The target is a 10 kDa chaperonin from Actinomycetes, possibly just one domain of the full protein. The site is a patch of β-strands and neighbouring loops, and the binder is a 119-residue nanobody.

Target sequence: MARSEITAQPTSARDGLELSFESANADGNSVANTGQQVTVVRSSASSDRLVTQVTGGVVRGLALNDPDVTVPAGSTVVLGPWPTIYNQDDGTVHLDYDDETSLEVAVIEVG

Starting nanobody: EVQLVESGGGLVQPGGSLRLSCAASGRTLSIGMVGWFRQAPGQEREFVALIIIVFNATDYSDSAKGRFTISRDNAKNTVYLQMNSLKPEDTGVYFCAATDNLYGGYDYWGQGTQVTVSS

Predicted structure:
């Protein structure tokens, strides 16, 4: 049981970026998060999916809520950027899925 | 409100090329996403390509990869789909769709342009 790490793809306004997707992992994904990244989720599913950013952070003594984003059936959505306050102790953000099937994920470094 | 008008469809032989245009009027789509979809009669609409405008980031369906290229002309508020090496299975009505935000589905749809690939 292990999360799969996604490596962010750099982009610039001049060169553009053709996104390279990988399948969402059943045990979730992780991304080393600089605060300058966005996550693109592409769905080929026939029903909506839920993507959760699992926080490990505590702010002012309070645990952060895990934000959820709905990915509508057959749609592509962009998540983030995630402030680094959302990082797990190892500097990554974690993504969990209610159903990873038919989801694909790519990460863009925008800074 | 944004209006989208597709053009550039037509009849072409297998192996041929077409360039589709999606002209947007109303607001400029500077931070949004524009996608191309296609639908054959009796089939579900399927994704072909998209561009995330603010990041200049593109994505393609497996059937489009290597053959189709999505691009935009900032000066004309227009997105293009260059289609090369066309096959009969590419036949259908091609729609462009757009959204101003990155968290939802597409808010605006064009009327479609017919592409027919046959001998």
């Amino acid at each position: 049981m292990a999360r799969s790490e996604i490596t962010a793809q750099p982009t610039s306004a001049r060169d553009g970026l053709e996104l390279s997707f990988e399948s969402a992992n059943a045990d979730g994904n992780s991304v080393a998060n600089t605060g300058q990244q966005v996550t693109v989720v592409r769905s080929s599913a026939s029903s909506d999916r839920l993507v959760t950013q699992v926080t490990g952070g505590v702010v002012r003594g309070l645990a952060l809520n895990d934000p959820d984003v709905t990915v509508p059936a057959g749609s592509t959505v962009v998540l983030g950027p995630w402030p680094t306050i959302y990082n797990q102790d190892d500097g990554t953000v974690h993504l969990d899925y209610d159903d990873e099937t038919s989801l694909e994920v790519a990460v863009i470094e925008v800074g | 409100e944004v209006q989208l008008v597709e053009s550039g469809g037509g009849l072409v032989q297998p192996g041929g090329s077409l360039r589709l245009s999606c002209a947007a009027s109303g607001r400029t789509l500077s931070i949004g996403m524009v996608g191309w979809f296609r639908q054959a009669p009796g089939q579900e609409r399927e994704f072909v390509a998209l561009i995330i405008i603010v990041f200049n980031a593109t994505d393609y369906s497996d059937s489009a990869k290597g053959r189709f290229t999505i691009s935009r002309d900032n000066a004309k508020n227009t997105v293009y789909l260059q289609m090369n090496s066309l096959k009969p299975e590419d036949t259908g009505v091609y729609f462009c769709a757009a959204t101003d935000n990155l968290y939802g589905g597409y808010d605006y749809w064009g009327q479609g342009t017919q592409v027919t690939v046959s001998s």

Residues are numbered sequentially along each chain, not by an antibody scheme. Every structure and binding effect here comes from computation, with nothing measured at the bench.

In the starting model, the nanobody's CDR2 runs alongside target residues G16 to L19 and reaches V38, V40, R42, I108 and V110. CDR3 sits against target V78, while M33 in CDR1 and L50 in CDR2 meet target T76. All mutations are on the binder, and each mutant is built on and compared with the best design so far, which I'll call the incumbent.

Let's talk about L50N+N56M. L50 rests on target T76. N56 lies against target G16, hydrogen-bonds to the backbone of A13 and pairs its own backbone with L17. The pair is predicted to hurt binding badly, and the mutant has no reliable docked structure. Losing a hydrophobic contact or a polar side chain could each matter, but the two effects can't be separated here.

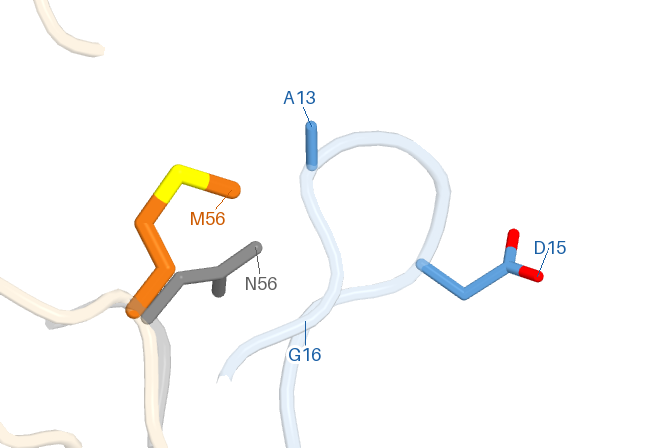
N56M near target A13, D15 and G16, with the old side chain in gray, the new one in orange and target residues in blue. Each close-up shows one of several predicted models, with close polar atoms joined by dashes; the text counts only contacts that most of the models share.

Next is I31N, at a CDR1 position with no lasting contact to the target. Predicted binding goes up, and the mutant becomes the incumbent. N31 makes no lasting contact either, so the interface doesn't explain the gain. An effect on the loop's shape is possible, but that's a guess.

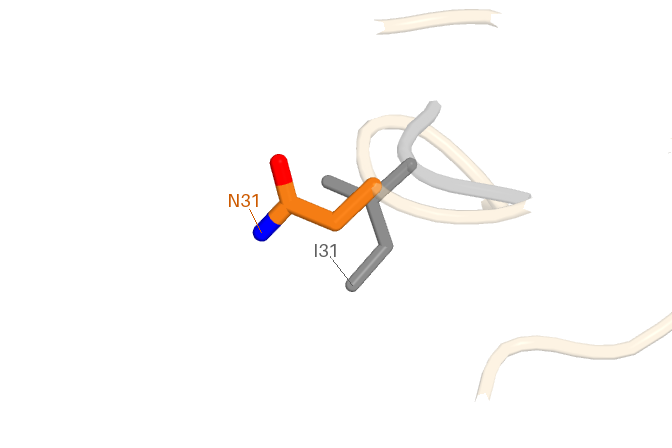
I31N, with no target residue close enough to draw.

N56Q+D59R changes two CDR2 residues. In the incumbent, N56 touches target G16 and pairs with the L17 backbone, while D59 leans on target F21 and R42 and forms a salt bridge with the latter. Together the mutations strongly disfavor predicted binding, leaving no trustworthy pose. Putting one arginine opposite another is an obvious suspect, though the longer side chain at 56 may contribute.

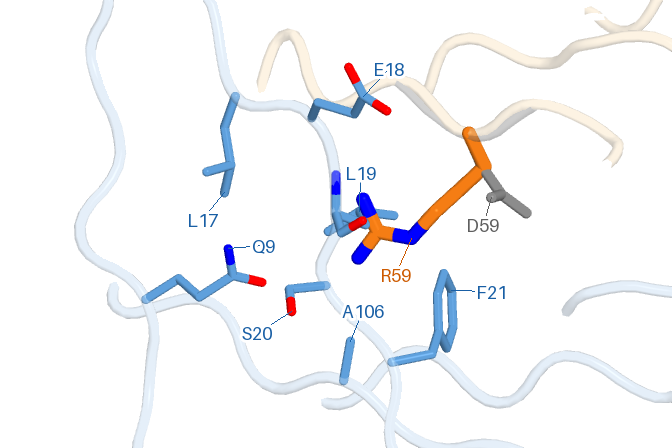
D59R overlaid on the incumbent's pose, with target residues including L19, S20 and F21.

Now take F55P+G105L. F55 sits on a hydrophobic cluster of target V38, I108 and V110, and G105 in CDR3 only grazes target P72 and S75. The pair is predicted to hurt binding severely, with no convincing complex. Proline removes the aromatic ring and constrains the backbone, while leucine adds bulk and removes glycine's flexibility. Either could be responsible.

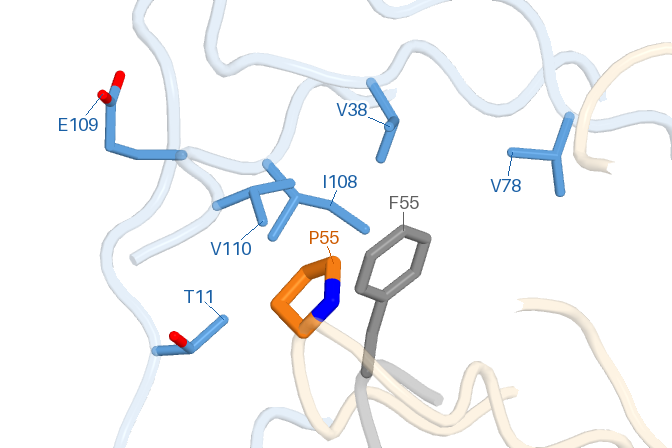
F55P among target residues including T11, V38, I108 and V110.

L102R alters a CDR3 residue that lies against target V78 and hydrogen-bonds with it backbone to backbone. Predicted binding is down versus the incumbent. R102 keeps both interactions and adds a hydrogen bond to the backbone of target G80, while binder Y103 loses its own bond to G80. The polar contact has only changed hands, and a charged side chain probably suits the valine less well than leucine does.

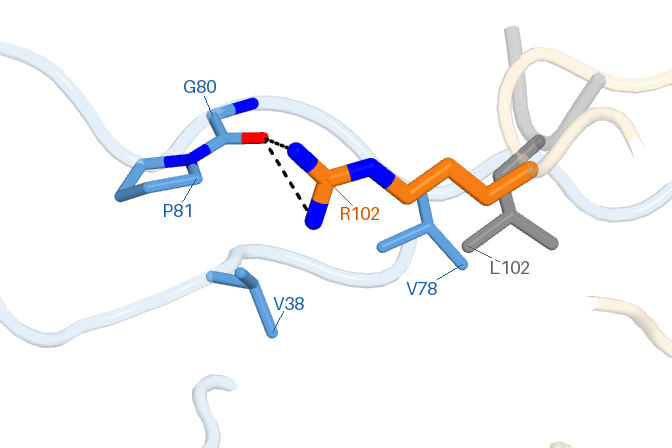
L102R with target V38, V78, G80 and P81.

L102F puts an aromatic ring in place of the same leucine on target V78. Applied to the incumbent, it is about neutral for predicted binding, so L102 stays. F102 preserves the backbone pairing and the side-chain contact. Binder Y103 loses its contacts with target V78, L79 and G80, while the backbone of binder F55 gains a hydrogen bond to target T11. These shifts may offset each other, and a large hydrophobe seems acceptable here.

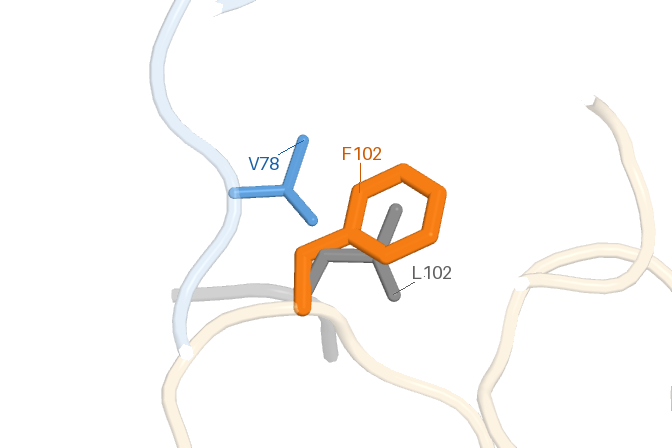
L102F beside target V78.

Consider L50G, which strips away the side chain resting on target T76. It is predicted to hurt binding a great deal, and no dependable pose remains. With no second mutation involved, this points to L50 itself. The leucine probably fills space against T76 and may also support the base of CDR2, which would fit the earlier L50N mutant too.

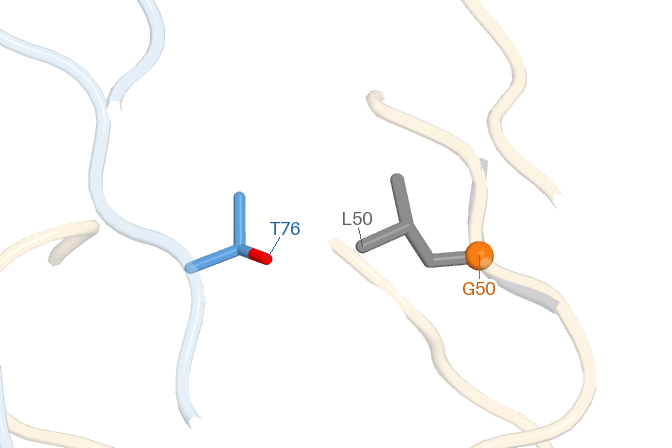
L50G superimposed on the incumbent's pose next to target T76.

M33Y changes the CDR1 methionine, which only brushes target T76 in this incumbent. Predicted binding is sharply down, and the mutant can't be placed with confidence. So light a contact hardly explains so large a drop. Perhaps the space accepts a slim, flexible chain but not a rigid ring.

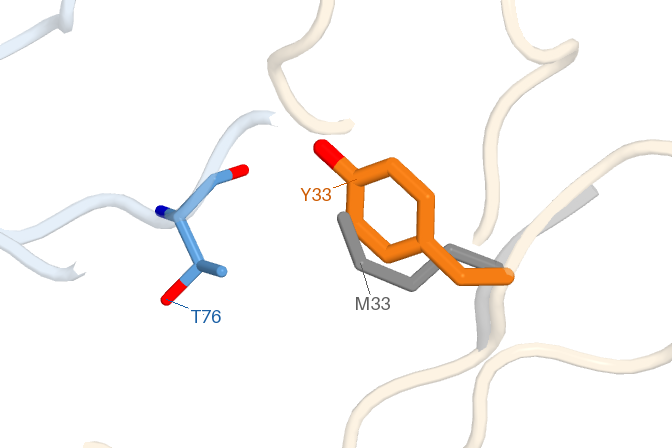
M33Y placed on the incumbent's pose beside target T76.

F55W+G105N enlarges the ring on target V38, I108 and V110, and replaces the glycine that skims target P72 and S75. The combination heavily disfavors predicted binding and gives no credible docking. Tryptophan may be too big for the cluster. However, both mutants with a side chain at 105 also change 55, so the glycine could be what matters.

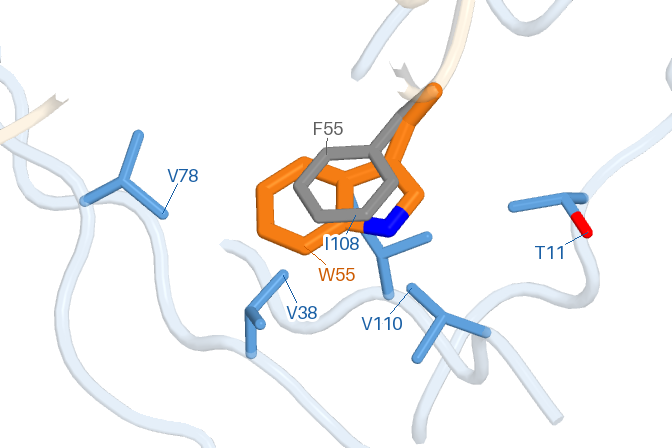
F55W overlaid on the incumbent's pose, with target T11, V38, V78, I108 and V110.

Let's look at D59L, which replaces the aspartate that contacts target F21 and forms the salt bridge with R42. It is predicted to hurt binding badly, with no reliable pose. Leucine might look like a good neighbour for F21, but it can't balance the arginine's charge. Together with the earlier D59R mutant, this suggests that the negative charge is important.

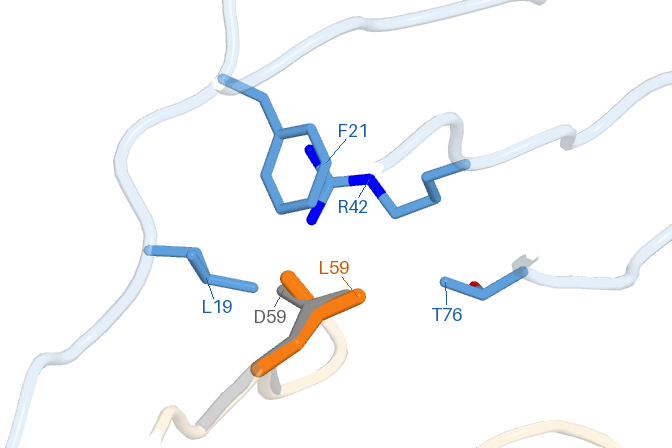
D59L set onto the incumbent's pose, with target L19, F21, R42 and T76.

F55Y adds a hydroxyl to the ring lying on target V38, I108 and V110. Predicted binding is up, and this mutant takes over as incumbent, carrying I31N with it. Y55 keeps the hydrophobic contacts and its backbone hydrogen-bonds to target T11, while binder I52 now reaches target V78. Since the new bond comes from the backbone, the hydroxyl can't take direct credit for it. More likely the loop settles a little better while keeping a ring of similar size.

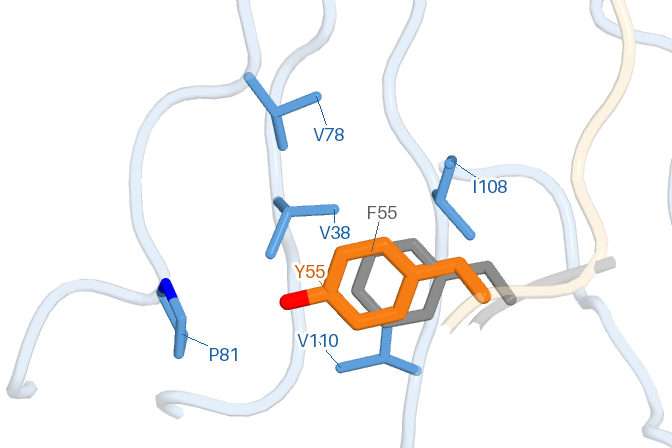
F55Y with target V38, V78, P81, I108 and V110.

L102T puts a small, polar, β-branched residue where leucine contacts target V78 and pairs with its backbone. This disfavors predicted binding. T102 retains both interactions, but binder Y103 loses its contact with V78 and its hydrogen bond to target G80. Y103 also lost these with the neutral L102F, so that is unlikely to be the whole story. The simplest reading of leucine, phenylalanine, arginine and threonine is that 102 prefers a sizeable nonpolar side chain.

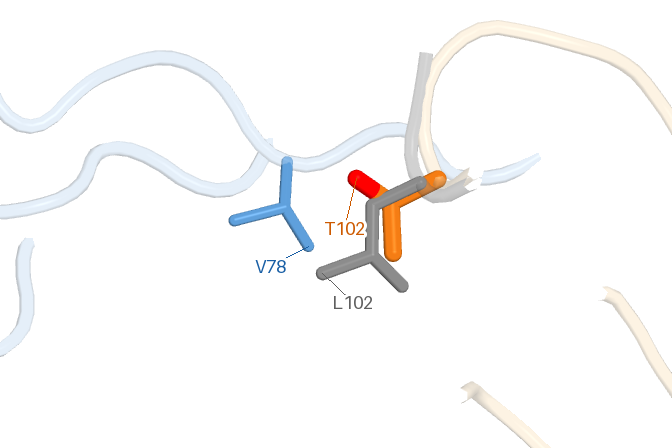
L102T beside target V78.

On to Y55R. The tyrosine covers target V38, I108 and V110, with its backbone bonded to T11. The swap is predicted to hurt binding severely, and no well-defined complex emerges. Arginine has the reach, but it would bring a charge onto hydrophobic side chains that can't compensate for it.

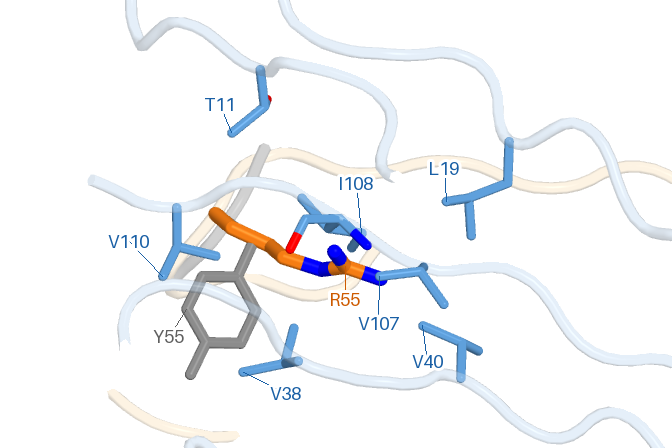
Y55R superimposed on the incumbent's pose, with target residues including T11, V38, I108 and V110.

A57P changes a small CDR2 residue that sits against target L19. Predicted binding is far down, with no trustworthy pose. Its binder neighbours N56 and T58 pair with the target backbone like an added β-strand. Proline fits poorly in such a stretch and probably distorts that pairing.

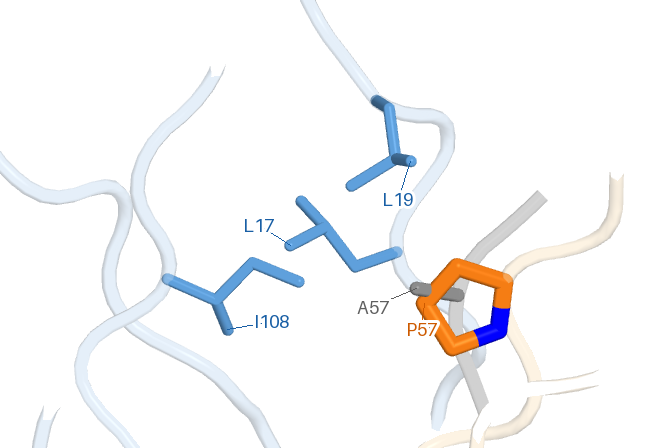
A57P with target L17, L19 and I108.

Y55K replaces the ring on target V38, I108 and V110, at the position whose backbone bonds to T11. It strongly disfavors predicted binding, and the docking is again uncertain. Lysine's methylenes are apparently no substitute for an aromatic face, and its charge likely has the same problem as arginine's.

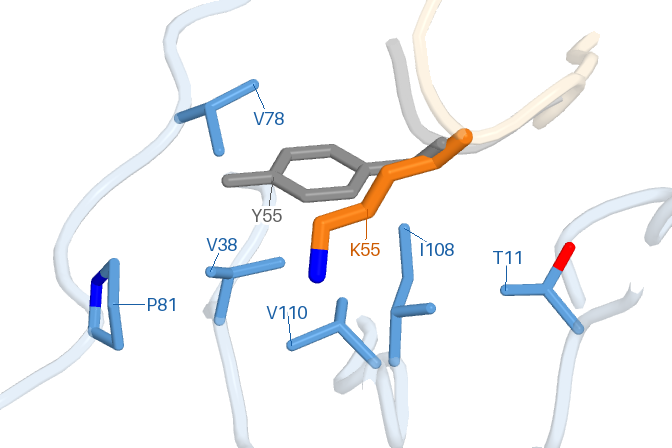
Y55K placed on the incumbent's pose, with target residues including T11, V38, I108 and V110.

Now for A57Y, which swaps the methyl group against target L19 for a large ring. It is predicted to hurt binding greatly and yields no dependable pose. With the two backbones held close, there is probably little room for tyrosine. Both substitutions at 57 are consistent with a need to keep the strand pairing undisturbed.

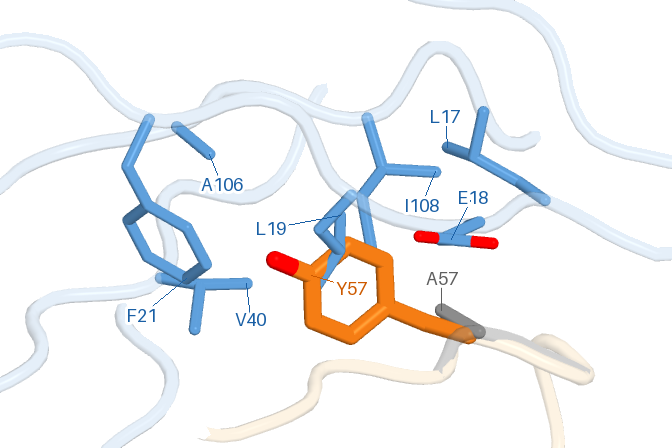
A57Y overlaid on the incumbent's pose, with target residues including L17, L19, F21 and V40.

I52T alters the CDR2 isoleucine that contacts target V40 and V78. Predicted binding is steeply down, without a convincing pose. Threonine keeps the β-branch but is shorter and carries a hydroxyl, so it likely leaves a gap and puts a polar group between two valines.

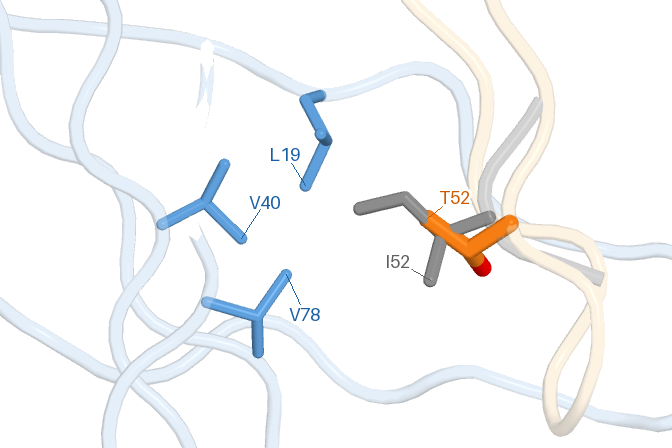
I52T set onto the incumbent's pose, with target L19, V40 and V78.

M33P replaces the methionine that, in the current incumbent, rests on target T76. This heavily disfavors predicted binding, and no reliable complex forms in the model. Proline gives up methionine's reach and may also distort the end of CDR1. Given the tyrosine result as well, position 33 appears sensitive to shape.

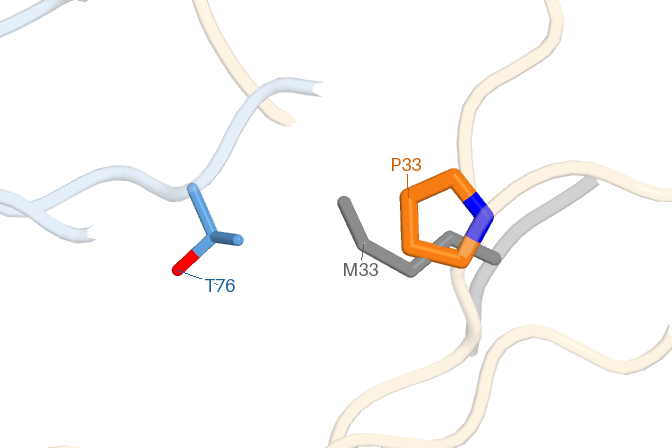
M33P superimposed on the incumbent's pose beside target T76.

Let's talk about Y103R+G104L in CDR3. Y103 lies on target V78 and L79 and hydrogen-bonds to the G80 backbone, while G104 only skirts target P72, T76 and V77. The pair is predicted to help binding and becomes the incumbent. R103 trades the tyrosine's contacts for a salt bridge with target D66, and L104 makes only glancing contact with P72 and V77. Binder Y106 now rests on target S75 and hydrogen-bonds to it through the backbone, while binder I52 loses V78. The salt bridge and a reseated loop are plausible causes, but neither mutation was tried alone, so the credit belongs to the pair.

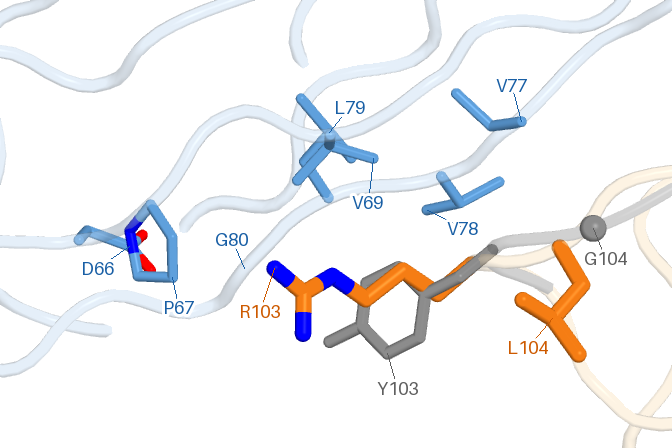
Y103R+G104L with target residues including D66, V77, V78, L79 and G80.

The best design overall carries I31N+F55Y+Y103R+G104L. It is predicted to bind far better than the starting nanobody, and its interface is modelled with confidence.

Final nanobody: EVQLVESGGGLVQPGGSLRLSCAASGRTLSNGMVGWFRQAPGQEREFVALIIIVYNATDYSDSAKGRFTISRDNAKNTVYLQMNSLKPEDTGVYFCAATDNLRLGYDYWGQGTQVTVSS

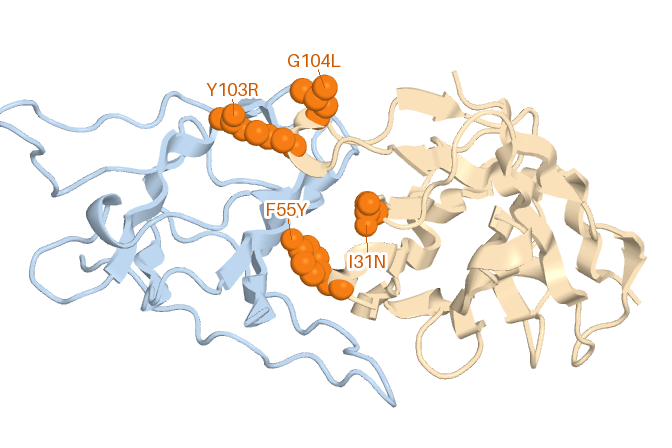
The final complex, with the target in pale blue, the binder in pale orange and the side chains that differ from the start as orange spheres.

So what does this target want? The predictions favor a CDR2 that pairs with the backbone of target L17 and L19 through binder N56 and T58, with a small alanine between them at 57. They favor an aromatic ring at binder 55 over target V38, I108 and V110, with tyrosine ahead of phenylalanine, and an aspartate at 59 facing target R42. The hydrophobic support comes from binder I52 on target V40, and binder M33 and L50 on target T76.

In CDR3, the models prefer leucine or phenylalanine at 102, paired with target V78. They also favor R103 and L104 together, with the arginine reaching target D66 and binder Y106 settling on target S75. Away from the contacts, asparagine is preferred to isoleucine at 31.

The predictions argue against a positive charge at binder 55, losing the acid at 59, proline or tyrosine at 33 or 57, shrinking the hydrophobes at 50 or 52, and arginine or threonine at 102. N56 and G105 were only changed in double mutants that fared poorly, so keeping them is the cautious choice, though their individual importance is unresolved.